Researcher: An arginine juts from a helix of the target, a UDP-N-acetylglucosamine kinase from Eggerthellaceae, beside a loop carrying a histidine. That is the site for our minibinder.

The target sequence is: MAAAPPYILFAGVNGAGKSTLFKSGLWERSTLVPDMPRINSDEILVAHGWDWNDHAAQLRAGREAVHLIRTCLAEKIPFNQESTLTGHGIMRTVASAKRQGFHIVLYYVGIEDPEIANKRIERRVQFGGHGVDPETVRKRARASLDNLVKAVPLCHEVFLFDNTYLLKPVARIAQGDLVRYEMEGLDVSWPDTLMRRLIAASDRELSPRSADGT

The starting binder is: MLTAADYADFQSKLDDVVRNNKDSDEADNGAWSLAFEFVKKYGLTDDEYEALADMVEATLLGLGFIQ

Backbone model:
């Protein structure tokens, strides 16, 4: 089969565990291609040796990232990126990937309480990692779920994970259909809230059909 | 049709919007509103709009790591 080029998006607020998911091996390796570009503005800035505090260098890294994304989309080059899934820009990229015929795979890592993410960020900073303002994380937690509701219908495959306690798979949505929903042993509410919002946003047949009601 | 001076003016206003907003959500909304204001004012072609949209994304993405 002539394969649509994959676009893989690893999403979740700062401190939710996107890197943990990436390292875990719990995501579908069958969508990887050899030497798949990973597009990340931070990594571009570091790779050039540019000053982290220089606004001109930051803007240049952002321009390079956007240029690479547009090139991959136009030339049908498979690529992946991380995002908080906040703001309008990431939604523009997802919509463009759909228009360009990409096979869109979304991995979303959620947490029940943004204070859990803030505590993880505090610990990361203690060990020399990058910090994020706690109120920004709180706002992004809400905004990312709002965008997730909009993004799910645009994606060919969606994998939801909860990392409130330990990283665990929660759901798989394939071509708009809820294929797997596993809440056993999870004392969290955000996935059920998300499913209700997905149903409400859809005038069509996107409804939860449990393959296993547990 | 936008001139080089118009693109420079857009970038200057975009920088001001991002620097003057206290949080990233307000900066994002303000930056995209600026692009839509240019659409209304000049009646942009699709290519012109996409160029402004790329400028918005580059600015927000690059500066978002420090805010």

Modeller: That is target Arg92, near His88. All the structures and outcomes here are computed predictions about the interface, not measurements.

Researcher: What does mutating binder Asp28 to Asn do, in the second helix?

Modeller: The mutant ranks lower. Asp28 rests against target Gly87 and hydrogen-bonds to His88, including its backbone, while Asn only grazes Gly87. Binder Glu57 also loses its salt bridge to target Arg70. The amide seems a poor substitute for the carboxylate.

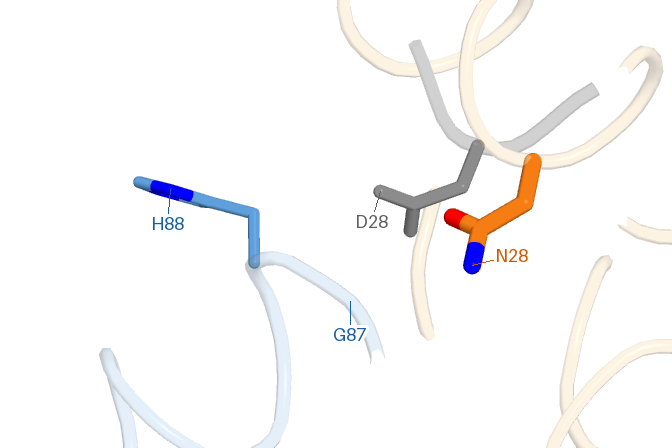
Asp28 to Asn beside target Gly87 and His88, with the old side chain gray, the new one orange and target residues blue. Only one of the repeated predictions is pictured each time, with dashes for its possible hydrogen bonds; only those that persist from model to model count as bonds in the text.

Researcher: In the binder's third helix, what about Ala53 to Asp together with Asp54 to Trp?

Modeller: That mutant is predicted to bind far worse. Originally Ala53 lies against target Arg92, and Asp54 touches Val66 and forms salt bridges with Arg70 and Arg92. The mutant has no reliable placement, and neither mutation can be blamed alone.

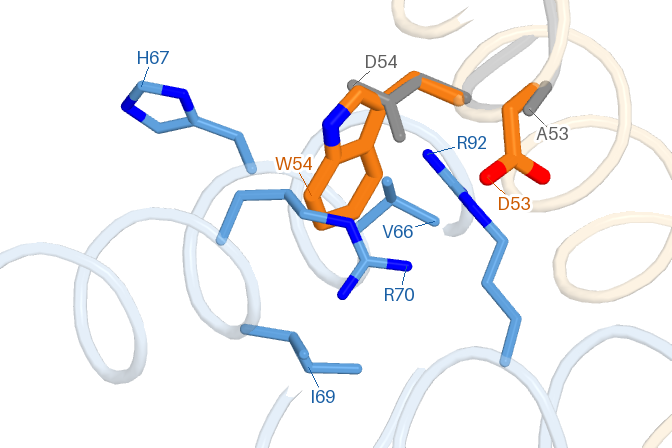
Ala53 to Asp and Asp54 to Trp, overlaid on the earlier pose near target Val66, Arg70 and Arg92.

Researcher: And binder Gly62 to Gln, further along that helix?

Modeller: The predicted effect is strongly negative. The glycine just brushes target Ser41, Gln58 and Gly62, and with Gln the docking becomes uncertain. There may be no room for so long a side chain.

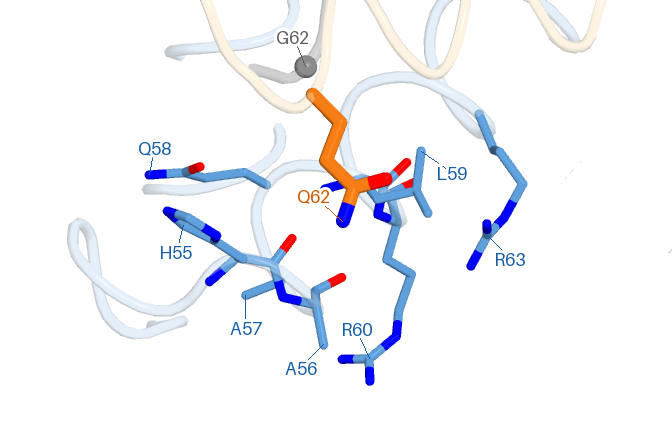
Gly62 to Gln, overlaid on the earlier pose near target His55, Gln58 and Leu59.

Researcher: Its neighbour, Leu61 to Glu?

Modeller: It ranks far lower. Leu61 sits against target Ser41, whereas the Glu mutant finds no dependable pose. Partly burying a charge there is probably costly.

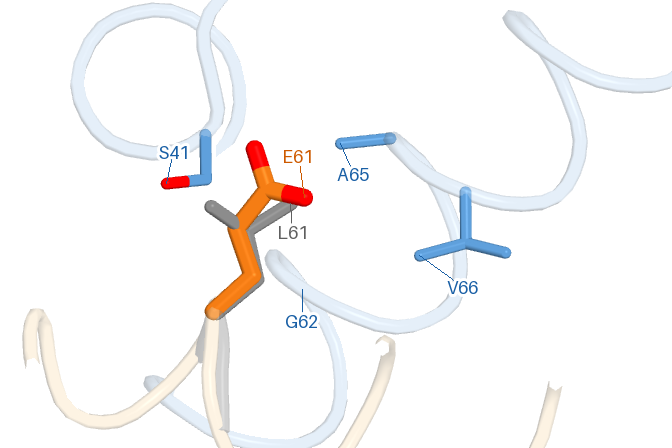
Leu61 to Glu near target Ser41, Ala65 and Val66.

Researcher: How does binder Ala53 to Tyr fare?

Modeller: It is predicted to bind worse. Tyr leans on target Arg92 as Ala does, but binder Asp28 loses contact with target Gly87 and its hydrogen bond to the His88 backbone. The larger ring may nudge the binder off that loop.

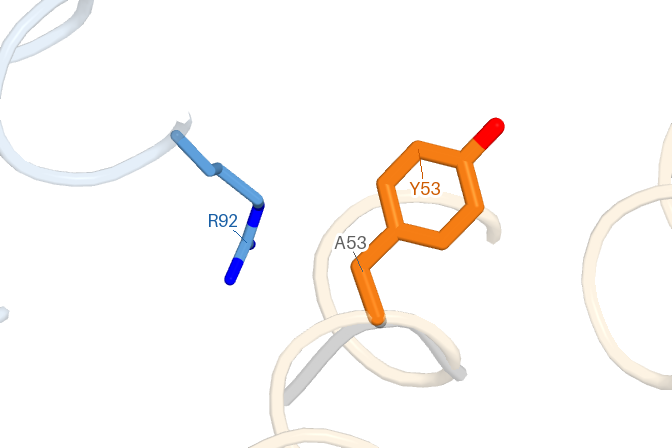
Ala53 to Tyr beside target Arg92.

Researcher: What about binder Glu57 to Arg, in the third helix?

Modeller: This mutant ranks much lower. Glu57 lies against target Val66 and Gly89 and pairs with Arg70 and Arg92. With Arg, no convincing complex emerges, plausibly because positive charges now face each other.

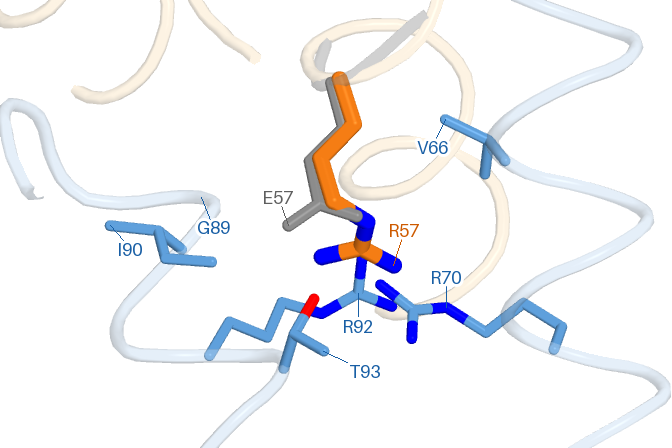
Glu57 to Arg, overlaid on the earlier pose near target Val66, Arg70 and Arg92.

Researcher: And Phe65 to Gln, in the binder's tail?

Modeller: The ranking is essentially unchanged. Phe65 has no persistent partner, and Gln65 hydrogen-bonds to target Arg140 through its backbone, with no evident benefit. Phe stays.

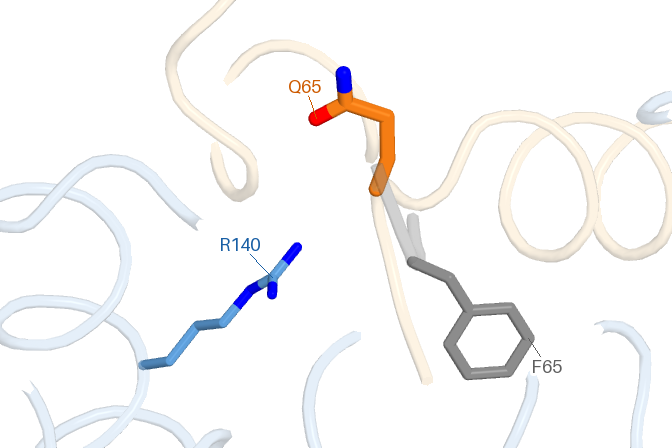
Phe65 to Gln near target Arg140, with the old binder overlaid on the new pose.

Researcher: What happens with binder Asp28 to Lys?

Modeller: Predicted binding is far worse. Asp's hold on target Gly87 and His88 gives way to an uncertain pose. Lysine's positive amine cannot accept hydrogen bonds, which may be what this loop needs.

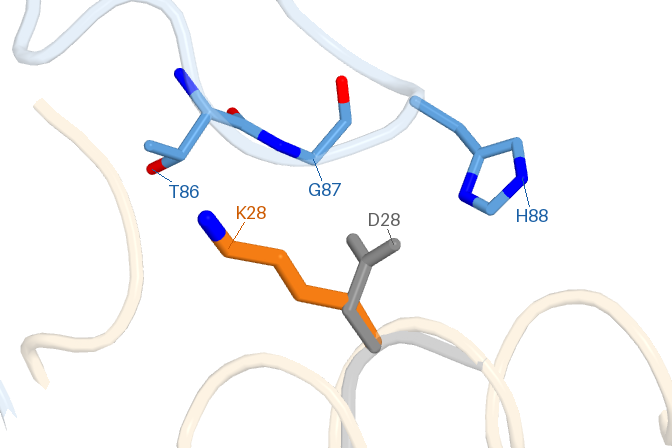
Asp28 to Lys, overlaid on the earlier pose near target Thr86, Gly87 and His88.

Researcher: Binder Asp54 to Tyr?

Modeller: The predicted effect is about neutral, so Asp stays. Tyr gives up the salt bridges to target Arg70 and Arg92, but spreads over Arg63, Val66, His67 and Arg70 and hydrogen-bonds to the Arg63 backbone. Binder Glu50 picks up Arg70 and Trp32 meets Arg92, while Ala53 and Ala58 lose some packing. Gains and losses appear to cancel.

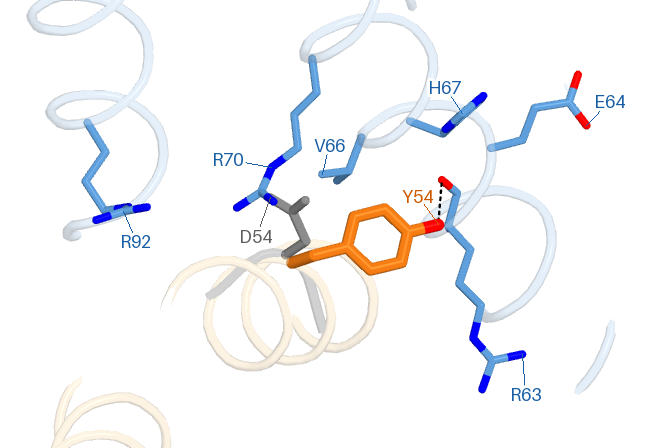
Asp54 to Tyr among target Arg63, Val66, His67 and Arg70.

Researcher: And Asp54 to Asn?

Modeller: It ranks about level and is not kept. Asn still touches target Val66, and a hydrogen bond to Arg92 replaces the salt bridges. The charge here seems dispensable.

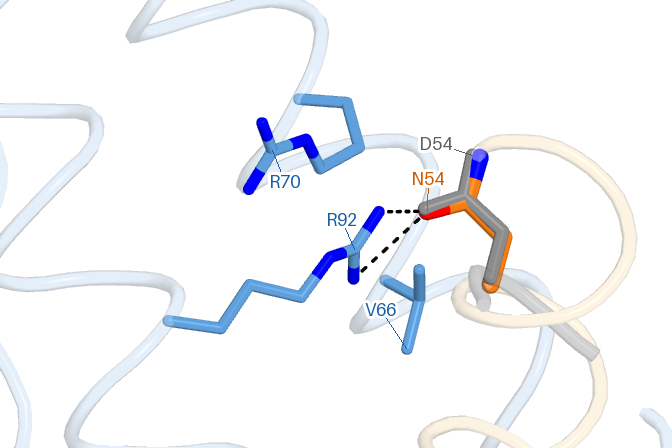
Asp54 to Asn near target Val66, Arg70 and Arg92.

Researcher: What does binder Glu57 to Lys give?

Modeller: A large negative predicted effect. Where Glu pairs with target Arg70 and Arg92, Lys leaves the binder without a trustworthy pose. Since Arg does the same, charge repulsion is the likely cause.

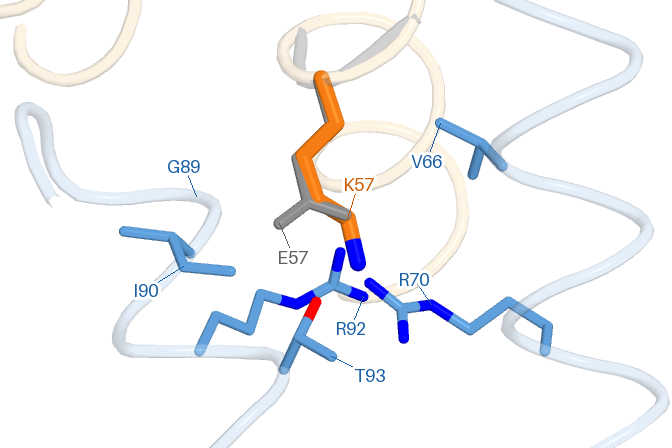
Glu57 to Lys, overlaid on the earlier pose near target Arg70 and Arg92.

Researcher: How about Ile66 to Asp, in the binder's tail?

Modeller: It is predicted to bind better, and replaces the starting design as the running best. Ile66 makes no lasting contact, but Asp hydrogen-bonds to target Ser83 and Thr84 and nestles against Ile90. Binder Gln67 adds a backbone hydrogen bond to target Asn14. The carboxylate apparently ties a loose tail to the target's polar groups.

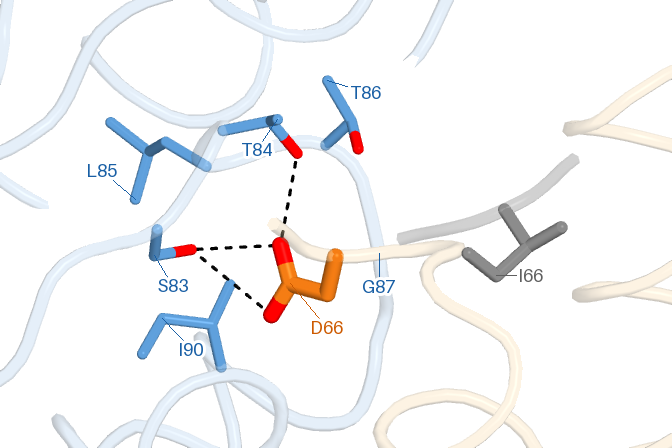
Ile66 to Asp near target Ser83, Thr84 and Ile90, with the old binder overlaid on the new pose.

Researcher: On that background, binder Leu61 to Phe?

Modeller: It ranks lower. Leu61 here only skims target Ser41, Ala65 and Val66. Phe presses against Ser41 and Ala65 and makes a backbone hydrogen bond to Ser41. Binder Glu57 gains packing on target Arg92, while binder Leu63 slips off target Leu59. The contacts don't clearly explain the drop.

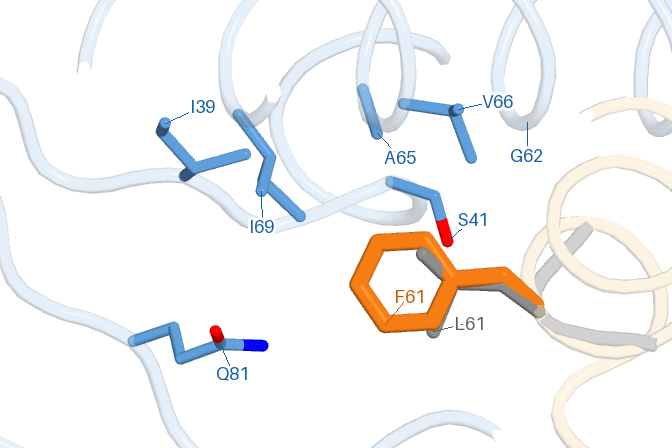
Leu61 to Phe near target Ser41, Ala65 and Val66.

Researcher: What about Asp25 to Val, in the binder's second helix, together with Glu57 to Asp?

Modeller: The predicted effect is positive, and both join Asp66 in the running best. Asp25 hardly reaches target Ala143, whereas Val lies against Lys139 and Arg140, perhaps along their nonpolar stems. Glu57 in the preceding design touches target Val66 and Gly89, hydrogen-bonds to Thr93 and pairs with Arg92. The shorter Asp keeps only the Arg92 salt bridge and adds one to Arg70. Either mutation, or both, could supply the gain.

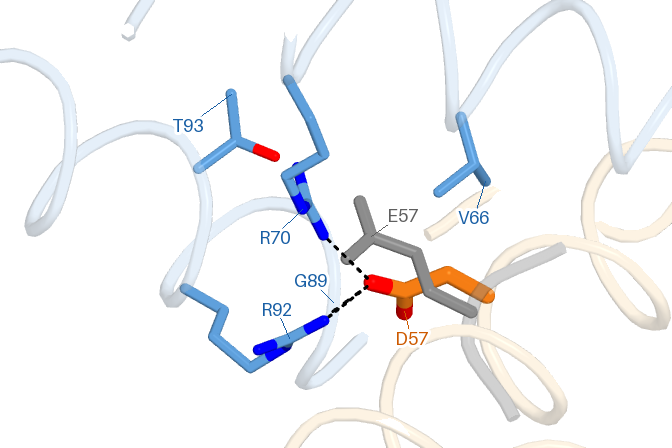
Glu57 to Asp near target Arg70, Arg92 and Thr93.

Researcher: And binder Glu50 to Asp, in the third helix?

Modeller: The mutant is predicted to bind about as well, so Glu stays. Either acid forms a salt bridge with target Arg92, suggesting that length matters little.

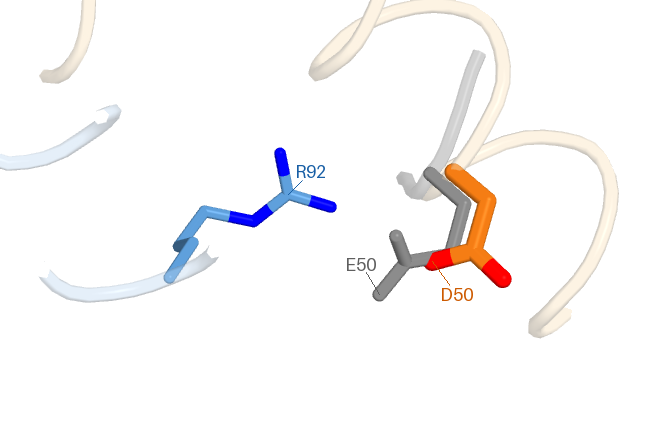
Glu50 to Asp beside target Arg92.

Researcher: What about binder Asp28 to Tyr?

Modeller: It ranks about the same, and Asp is retained. Tyr keeps the contact with target Gly87 and the hydrogen bond to the His88 backbone, trading the other His88 bond for one to the Gly89 backbone. Binder Trp32 and Phe36 gain packing on that loop and Val25 shifts from target Arg140 to Thr136, while binder Thr59 and Leu63 lose contacts. Unlike Asn, Tyr holds the loop, so hydrogen bonding may matter more than charge.

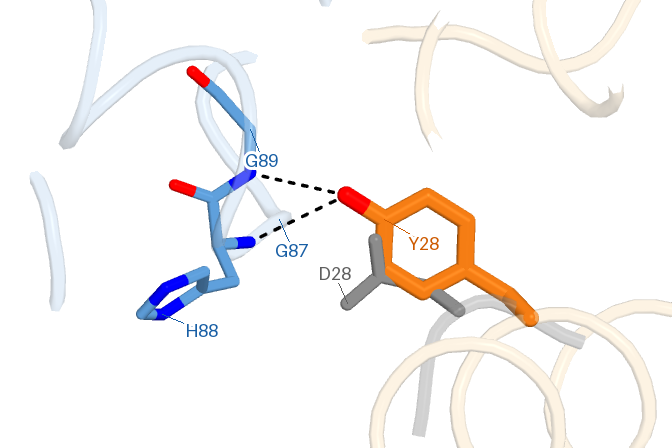
Asp28 to Tyr beside target Gly87, His88 and Gly89.

Researcher: And Asp54 to Asn, now that the binder carries Asp57?

Modeller: Again the predicted effect is negligible, and Asp54 stays. Asn keeps target Val66 and swaps the salt bridges for a hydrogen bond, this time to Arg70. Neighbouring binder acids may be enough to satisfy the arginines.

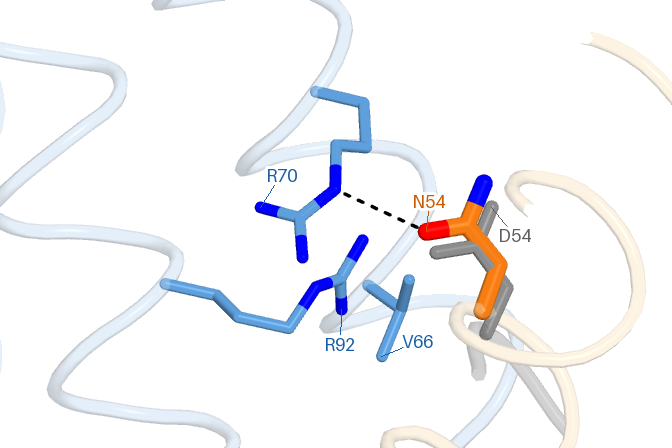
Asp54 to Asn near target Val66, Arg70 and Arg92.

Researcher: What does Trp32 to Tyr do, in the binder's second helix?

Modeller: It ranks higher and becomes the running best. Both rings lie against target His88 and Arg92, but Tyr also hydrogen-bonds to Arg92. Its hydroxyl probably supplies an acceptor that Trp lacks.

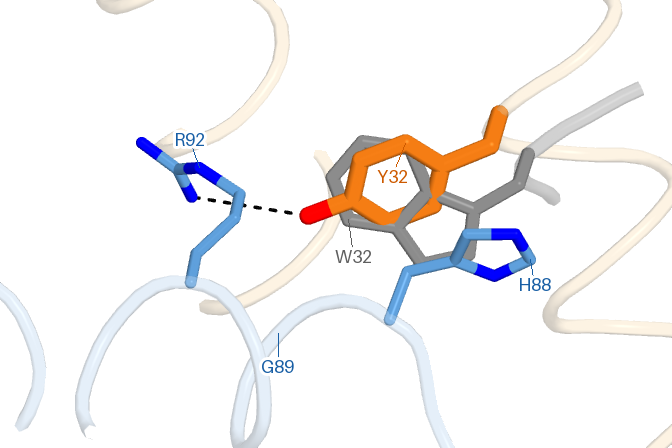
Trp32 to Tyr beside target His88 and Arg92.

Researcher: Which design is best overall?

Modeller: That one, combining Asp25 to Val, Trp32 to Tyr, Glu57 to Asp and Ile66 to Asp. It ranks far above the start, with a confidently predicted interface.

Its sequence is: MLTAADYADFQSKLDDVVRNNKDSVEADNGAYSLAFEFVKKYGLTDDEYEALADMVDATLLGLGFDQ

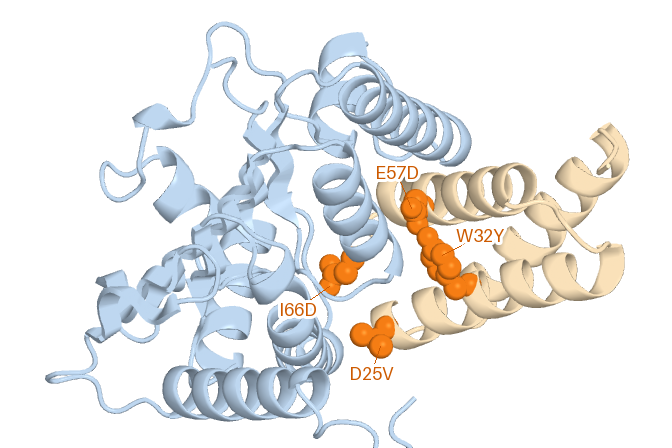
The final complex, with the target pale blue, the binder pale orange and the mutated side chains as orange spheres.

Researcher: So what does this target want from a binder?

Modeller: The predictions favor acids facing target Arg70 and Arg92, especially at binder position 57, supported by Glu or Asp at 50. Position 54 also accepts Asn or Tyr. At the target's His88 loop, they favor a side chain at binder 28 that hydrogen-bonds to the backbone, Asp or Tyr, and a ring at 32, preferably Tyr. Binder Asp66 anchors the tail, reaching target Thr84 and Arg140 in the final model. Val25 is less certain, since it is never assessed alone and has no clear contact in that model.

Along the binder's third helix, the predictions favor small Ala53 and Gly62, with Leu61 against target Ser41, while Ala58, Thr59 and Leu63 cover the target helix from His55 to Val66. They disfavor positive charge at binder 57, Lys or Asn at 28, Tyr at 53, Gln at 62, Glu or Phe at 61, and Asp53 combined with Trp54.